The target is a DUF7668 domain-containing protein from Alphaproteobacteria, and the sequence used may represent a single domain. The site combines a helical surface near the N-terminus with neighboring loops, and presents hydrophobic, polar and charged side chains.

Target sequence: MLTTDVETTIRRIIVAVSMGDYRSAFAEVGQSRCSAEDLSRAISDYGRAFSAPPFDDWDVVAVGNEVGREWSVRAPLWSQSEGGRSDLELRLTVVEVDGATSIELDDILVA

The binder is a nanobody (VHH) of 112 residues, with the starting sequence: EVQLVESGGGLVQAGGSLRLSCVASGIDIELTYMAWYRQPPGNERDWVATIANGKILYADSVKGRFTVSRDNAKNTLYLQMNSLEPEDTATYYCWDILNEIWGQGTLVTVSS

Predicted starting complex, target first:
Amino acid sequence: MLTTDVETTIRRIIVAVSMGDYRSAFAEVGQSRCSAEDLSRAISDYGRAFSAPPFDDWDVVAVGNEVGREWSVRAPLWSQSEGGRSDLELRLTVVEVDGATSIELDDILVA
Amino acid sequence: EVQLVESGGGLVQAGGSLRLSCVASGIDIELTYMAWYRQPPGNERDWVATIANGKILYADSVKGRFTVSRDNAKNTLYLQMNSLEPEDTATYYCWDILNEIWGQGTLVTVSS
Repeated sequence: MLTTDVETTIRRIIVAVSMGDYRSAFAEVGQSRCSAEDLSRAISDYGRAFSAPPFDDWDVVAVGNEVGREWSVRAPLWSQSEGGRSDLELRLTVVEVDGATSIELDDILVA
Repeated sequence: EVQLVESGGGLVQAGGSLRLSCVASGIDIELTYMAWYRQPPGNERDWVATIANGKILYADSVKGRFTVSRDNAKNTLYLQMNSLEPEDTATYYCWDILNEIWGQGTLVTVSS
């Protein structure tokens, strides 16, 4: 189960990417396997404007490993023009080591 | 306790203007991400605009007509709505994205 602080950070990342503010998104992660160009290309190729996620159902899925120290996270972007949730999602990894948490941005892809 | 209170709604003729306010307490609006949403009668909430990290993004339907601003000293977010159309009729909500707090809403009615 992700902590509230981690969930808040993930919300910051989703909103920043949705706004095309990739610098702010990268500031929230410990490392990224995606460049700003990768994110820009995925969003441009998708061809729709994005919005903030809905307040009561942001549809983020987090799956922890058996030890409970690593979480695979799928975080969809939300499109104003497709009636809400898009098929485009961020893939993140959350790692907890000795009480410290780090977030890695792994990919952006159509699920 | 975090609270958001919208005000400034009312009845206005098409082509008119209104300025909505969202006063926050219990949080500093400069330190969170804020949005405006609206709910037309009988419909779901629609996104209007987001302000985050000094940047503002608008829904296509309001671009050029609506402007978001904030007054950090008053802890208040504003929505200036110009060239209003009947389709802008809705209850307008401000939303603290990071803390997941909605205001109670203010009704805007645009008559032809």

Numbering is sequential along each chain. All structures and binding outcomes here are computed, and none is measured. Each trial makes one mutation in the current lead, initially the starting design, and is compared with it. A mutation is carried forward only where stated.

Trial 1 changes tyrosine 33 to proline in CDR1, giving a much poorer predicted binder. The tyrosine lies against target Arg12 and Val15, whereas proline makes no lasting contact, and several CDR2 contacts rearrange. Proline probably lacks the reach to cover this helical patch.

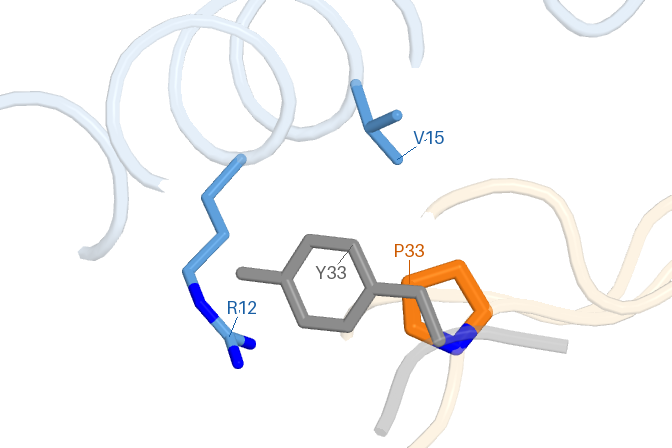
Tyrosine 33 to proline near target Arg12 and Val15, with the old side chain gray, the new one orange and target residues blue. Here and below, any dashes link polar atoms that lie close in one sampled model; a bond that most other predictions lack is treated as absent in the text.

In trial 2, lysine 55 to tryptophan in CDR2 is disfavored by the calculation. Lysine forms a salt bridge with target Asp21, while tryptophan rests against target Met19 and Asp21. Binder Glu100 also comes near the like-charged target Asp56. A bulky ring may be ill suited to the spot beside Asp21.

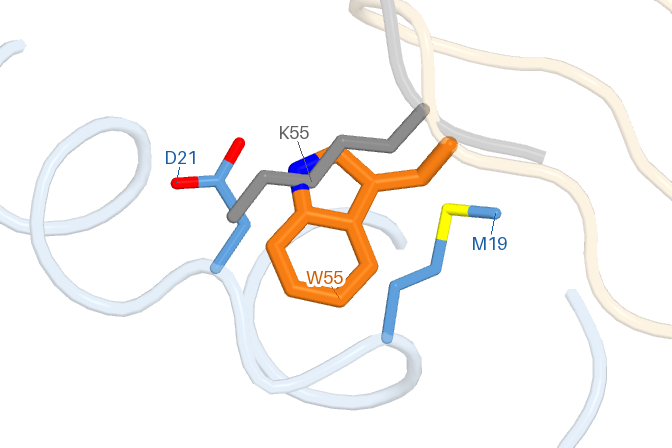
Lysine 55 to tryptophan, with target Met19 and Asp21.

Trial 3, isoleucine 97 to glutamate in CDR3, scores far below the current lead. Isoleucine only grazes target Arg11, Val15 and Ala52, and the variant cannot be placed reliably on the target. A carboxylate may be costly in these partly nonpolar surroundings, despite the nearby arginine.

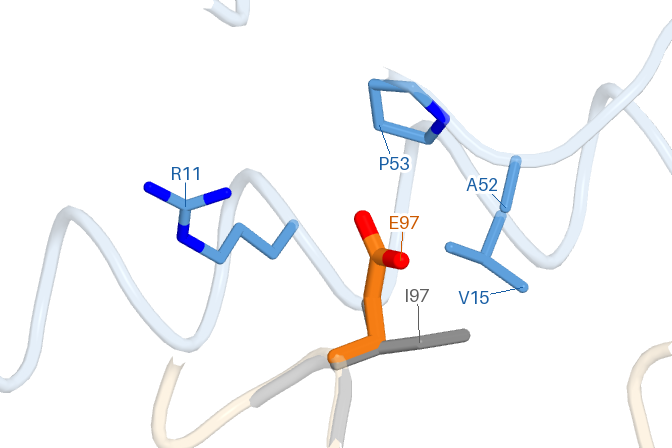
Isoleucine 97 to glutamate, laid onto the earlier design's pose, with target Arg11, Val15, Ala52 and Pro53.

With isoleucine 56 to glutamate in CDR2, trial 4, predicted binding is much weaker. Isoleucine brushes target Met19, and glutamate holds no contact. Binder Asn53, Trp95 and Leu98 each lose an interaction. So marginal a starting contact hardly explains the result, and the effect may be indirect.

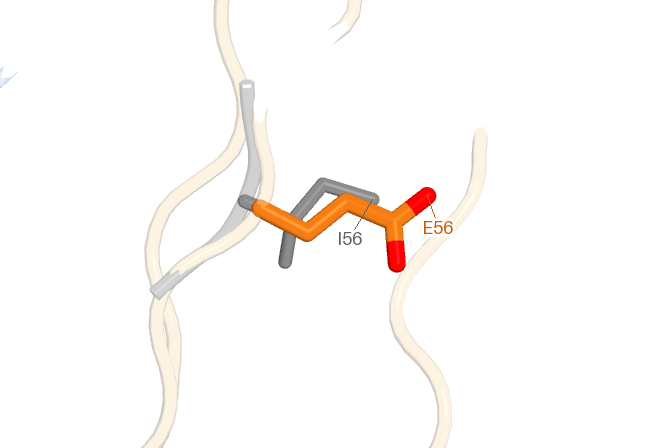
Isoleucine 56 to glutamate, with the old binder laid onto the new pose and no target residue close enough to draw.

Trial 5 changes isoleucine 97 to leucine, and the variant is far less likely to bind, by the model. Leucine presses against target Val15 and Phe55, more contact than isoleucine makes, but binder Trp102 loses Phe55. Hydrophobicity alone seems insufficient here, and isoleucine's β-branched shape may matter.

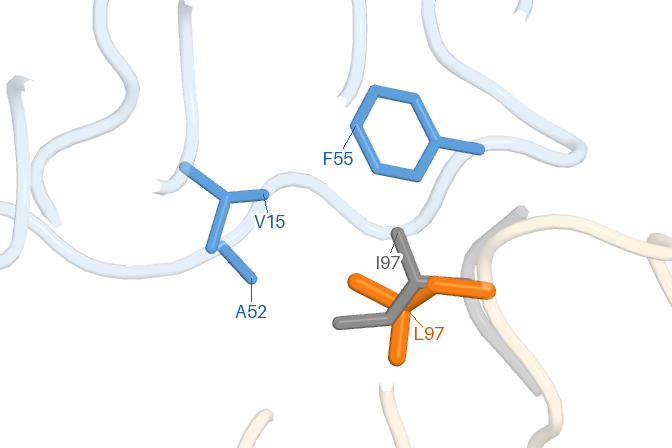
Isoleucine 97 to leucine, with target Val15, Ala52 and Phe55.

In trial 6, threonine 50 to aspartate in CDR2 is strongly disfavored by the calculation. Threonine sits lightly against target Val15, Met19 and Ala52, and the variant yields no dependable binding arrangement. These nonpolar neighbors would offer a charge little compensation for shedding its water.

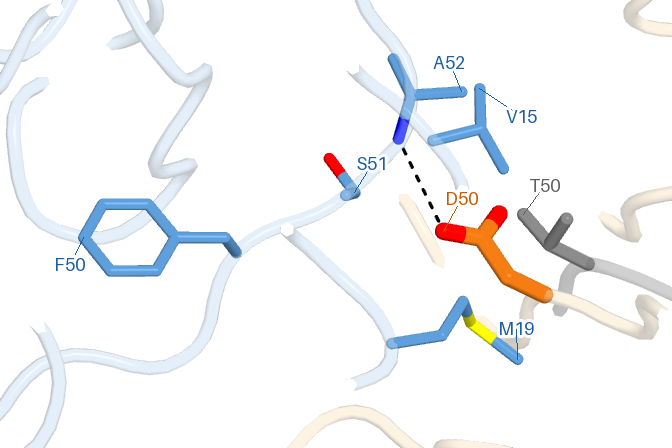
Threonine 50 to aspartate, with target Val15, Met19, Phe50, Ser51 and Ala52.

Trial 7, threonine 50 to leucine, gives a much poorer predicted binder. Leucine meets the same three target residues more fully. However, binder Asn53 switches its hydrogen bond from target Ser24 to Asp21, and binder Leu98 leaves target Thr8. The space may suit only a small, uncharged side chain.

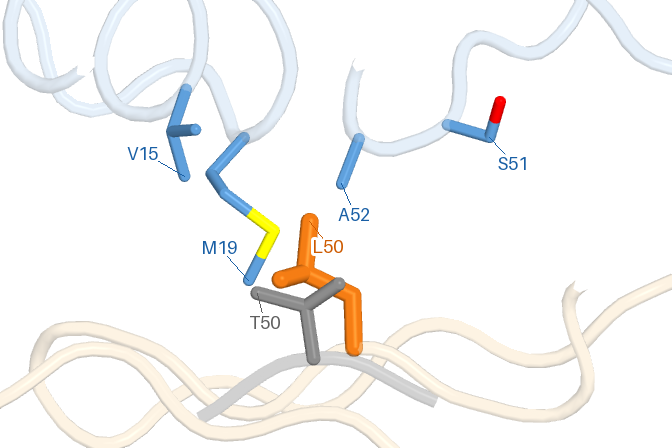
Threonine 50 to leucine, with target Val15, Met19, Ser51 and Ala52.

With glutamate 100 to leucine in CDR3, trial 8, predicted binding is stronger, and the variant becomes the current lead. The salt bridge to target Arg11 disappears, but leucine still lies along that side chain. The backbone of binder Leu98 gains a hydrogen bond to Arg11, while binder Trp102 loses target Phe55. Leucine may suit the arginine's aliphatic stem, and removing a negative charge near target Asp56 may also help.

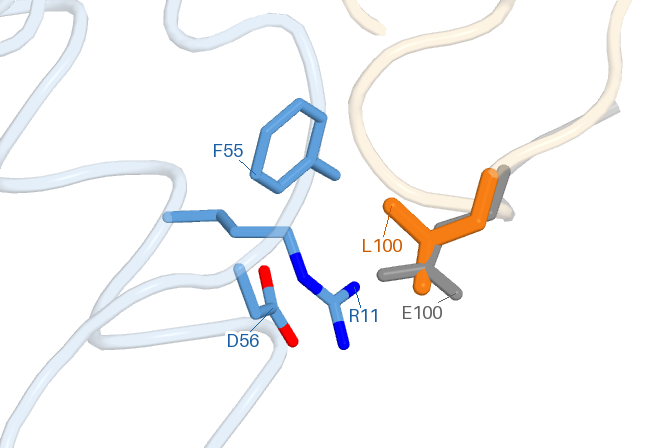
Glutamate 100 to leucine, with target Arg11, Phe55 and Asp56.

Trial 9, tyrosine 33 to alanine, scores far below the current lead. Alanine gives up target Arg12 and only skims Val15, and binder Asn53 loses its hydrogen bond to target Ser24. A methyl group apparently cannot replace the ring's broad surface.

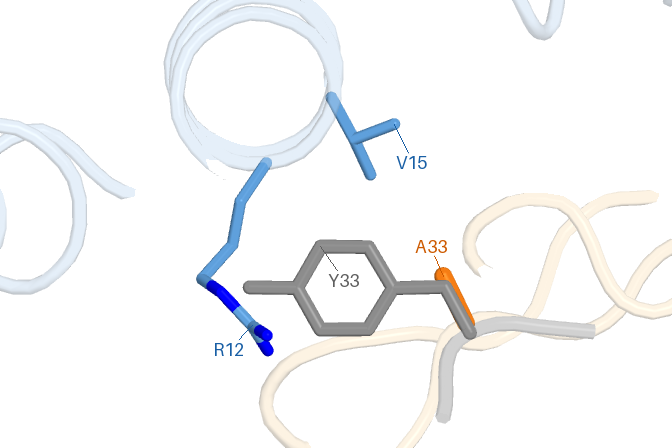
Tyrosine 33 to alanine, with target Arg12 and Val15.

Trial 10 changes tyrosine 33 to histidine, and predicted binding is much weaker. The nanobody adopts a different pose, in which histidine contacts target Thr93 and hydrogen-bonds to target Glu104 instead of covering Arg12 and Val15. A smaller, more polar ring seems unable to hold the original arrangement.

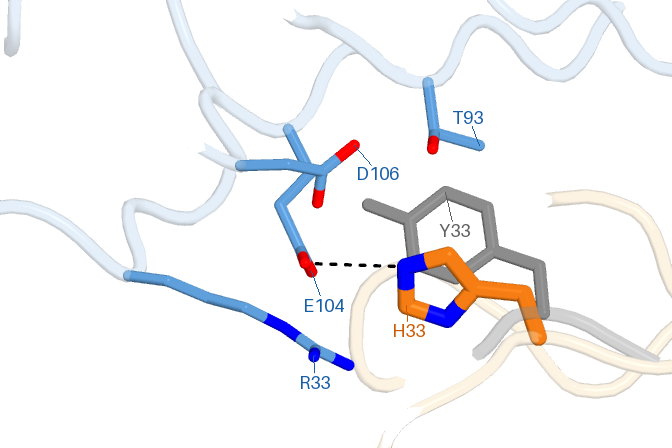
Tyrosine 33 to histidine, with the old binder laid onto the new pose, near target Arg33, Thr93, Glu104 and Asp106.

In trial 11, asparagine 53 to valine in CDR2 gives a poorer predicted binder. Asparagine hydrogen-bonds to target Ser24, whereas valine finds no persistent partner. Binder Ala52 gains contact with target Met19, and binder Lys55 parts from target Asp21. A compact polar residue may position this loop better.

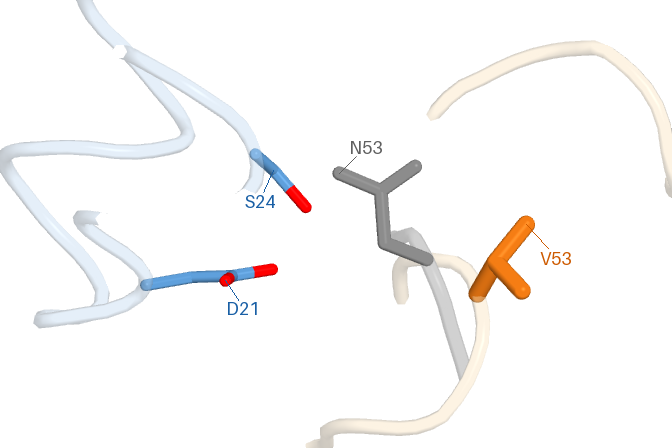
Asparagine 53 to valine, with target Asp21 and Ser24.

Trial 12, lysine 55 to phenylalanine, is strongly disfavored by the calculation. As with tryptophan, a ring against target Met19 and Asp21 replaces the salt bridge, and the backbone of binder Trp47 gains a hydrogen bond to target Gln80. Aromatic bulk again appears to fit poorly.

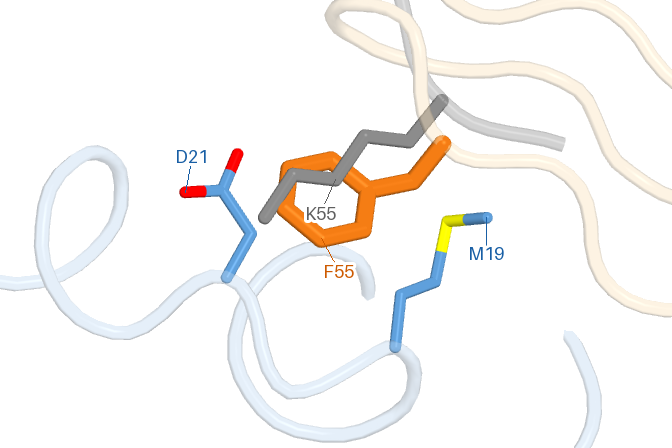
Lysine 55 to phenylalanine, with target Met19 and Asp21.

Trial 13, lysine 55 to glutamate, scores about level with the current lead, which is retained. Glutamate loses the salt bridge to target Asp21 and merely brushes target Met19. Since charge reversal is tolerated, the aromatic variants probably suffer from their bulk or nonpolar character rather than from the missing ion pair.

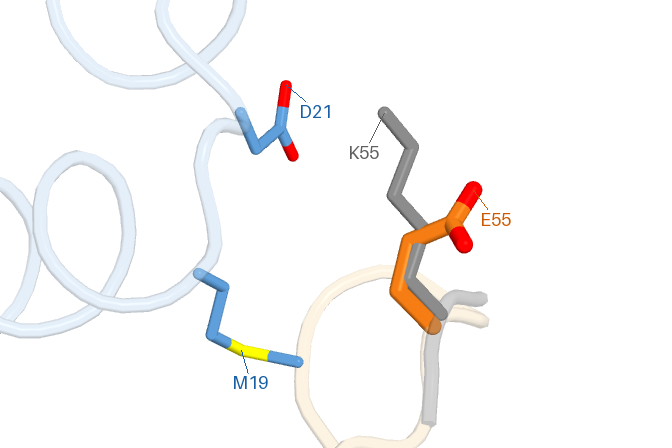
Lysine 55 to glutamate, with target Met19 and Asp21.

With tryptophan 95 to leucine in CDR3, trial 14, the design is less likely to bind, by the model. Tryptophan hydrogen-bonds to the backbone of target Pro53 and rests on Pro54, while leucine only grazes Pro53. Binder Thr50 also loses target Met19. This loop probably benefits from the indole's flat face and NH donor, both absent in leucine.

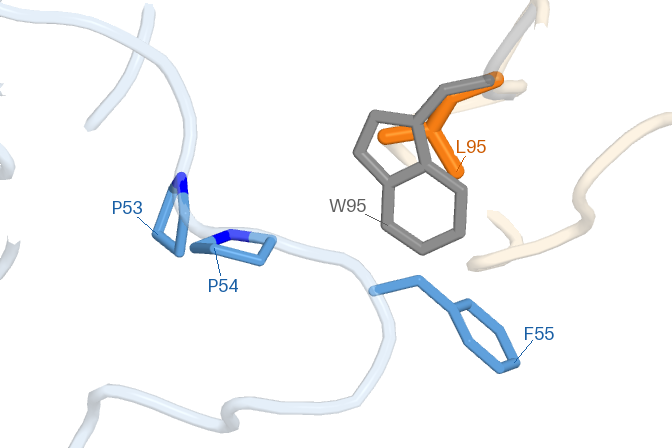
Tryptophan 95 to leucine, with target Pro53, Pro54 and Phe55.

Trial 15 changes alanine 52 to proline in CDR2, giving a much poorer predicted binder. Alanine lightly touches target Val15 and Met19. Proline sits more firmly on Met19, but binder Tyr33, Asn53 and Lys55 lose contacts with target Arg12, Ser24 and Asp21, respectively. Its rigid ring may distort the loop or crowd its neighbors.

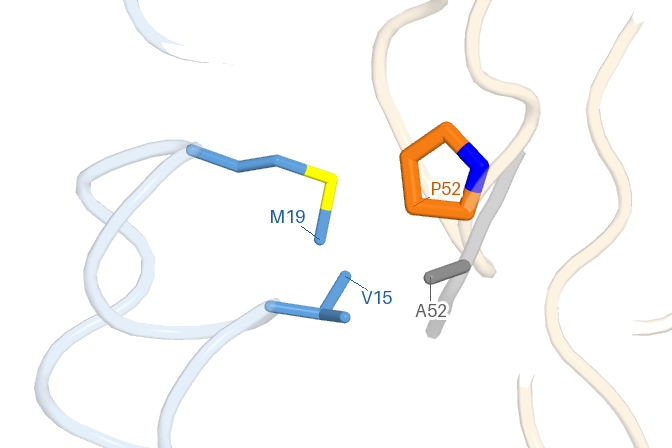
Alanine 52 to proline, with target Val15 and Met19.

Trial 16, asparagine 53 to tyrosine, scores below the current lead. The hydrogen bond to target Ser24 gives way to one with the backbone of target Arg12, and the ring contacts target Val15, Ala16, Asp21 and Ser24. As with valine, binder Ala52 meets target Met19 and binder Lys55 leaves Asp21. The shared rearrangement may outweigh the added contacts.

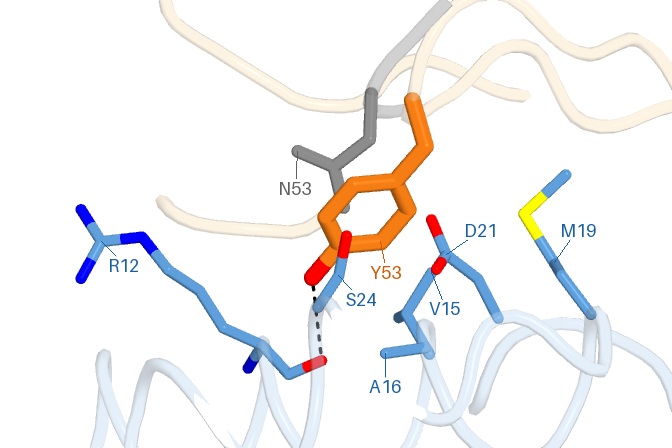
Asparagine 53 to tyrosine, with target Arg12, Val15, Ala16, Met19, Asp21 and Ser24.

In trial 17, leucine 57 to methionine in CDR2 gives a much better predicted binder, which becomes the current lead. Leucine contacts only target Met19, whereas methionine also reaches target Ser18 and Ser51. Binder Ile97 shifts from target Ala52 to Pro53. The longer, unbranched side chain probably fills the space between helix and loop without crowding it.

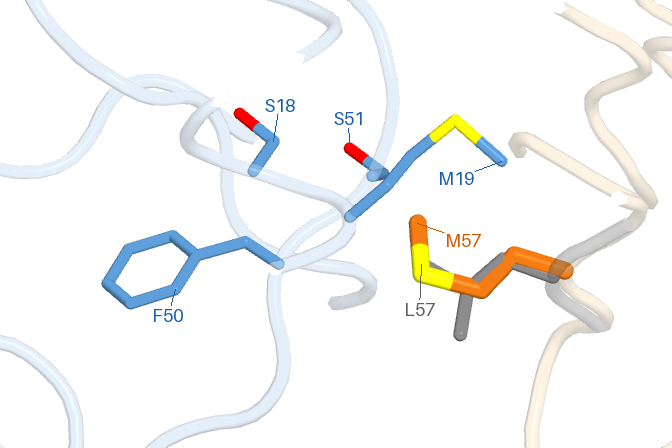
Leucine 57 to methionine, with target Ser18, Met19, Phe50 and Ser51.

Trial 18, tyrosine 33 to aspartate, is strongly disfavored by the calculation. Aspartate makes only glancing contact with target Arg12 and Val15, and framework contacts with target Pro54 and Gln80 rearrange. A charge complementary to the arginine apparently cannot substitute for the ring's coverage.

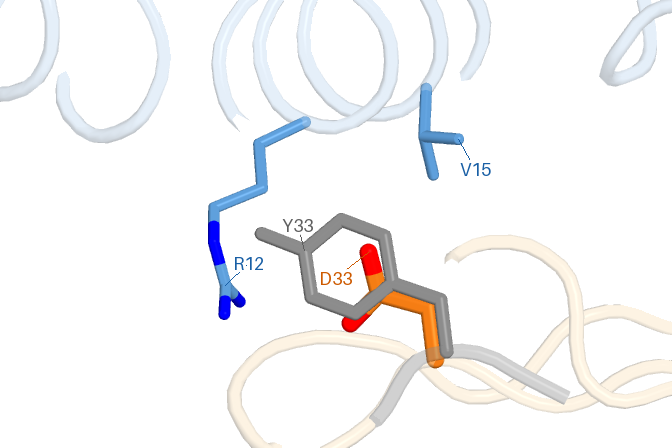
Tyrosine 33 to aspartate, with target Arg12 and Val15.

The best design carries glutamate 100 to leucine and leucine 57 to methionine. It is a much better predicted binder than the starting design, and its interface is modelled with confidence.

Final sequence: EVQLVESGGGLVQAGGSLRLSCVASGIDIELTYMAWYRQPPGNERDWVATIANGKIMYADSVKGRFTVSRDNAKNTLYLQMNSLEPEDTATYYCWDILNLIWGQGTLVTVSS

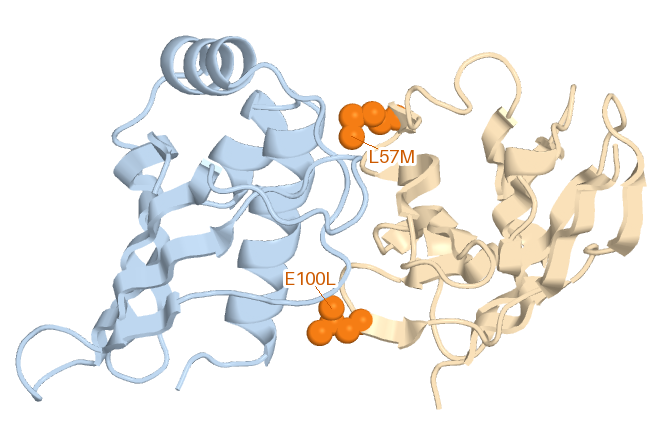
The whole final complex, with the target pale blue, the binder pale orange and side chains that differ from the start as orange spheres.

The predictions favor a largely uncharged, closely fitted binder surface. On the target's helix, they favor tyrosine at binder position 33 over Arg12 and Val15, and leucine at 100 along Arg11, with binder Leu98 alongside. Flexible methionine at 57 spans target Ser18, Met19 and Ser51, and tryptophan at 95 engages target Pro53 and Pro54. Framework residues Tyr37, Glu44, Trp47, Asp60 and Trp102 also contact the target's loops, although no trial tests them.

Elsewhere on the binder, the predictions favor small residues at 50 and 52, asparagine at 53, and isoleucine at 56 and 97. Position 55 accepts a flexible side chain of either charge. They disfavor aromatic rings at 55, proline at 52, acidic residues at 50, 56 and 97, and every tested replacement of Tyr33. Neither salt bridge appears essential, and added contact is often disfavored when it disturbs neighboring interactions.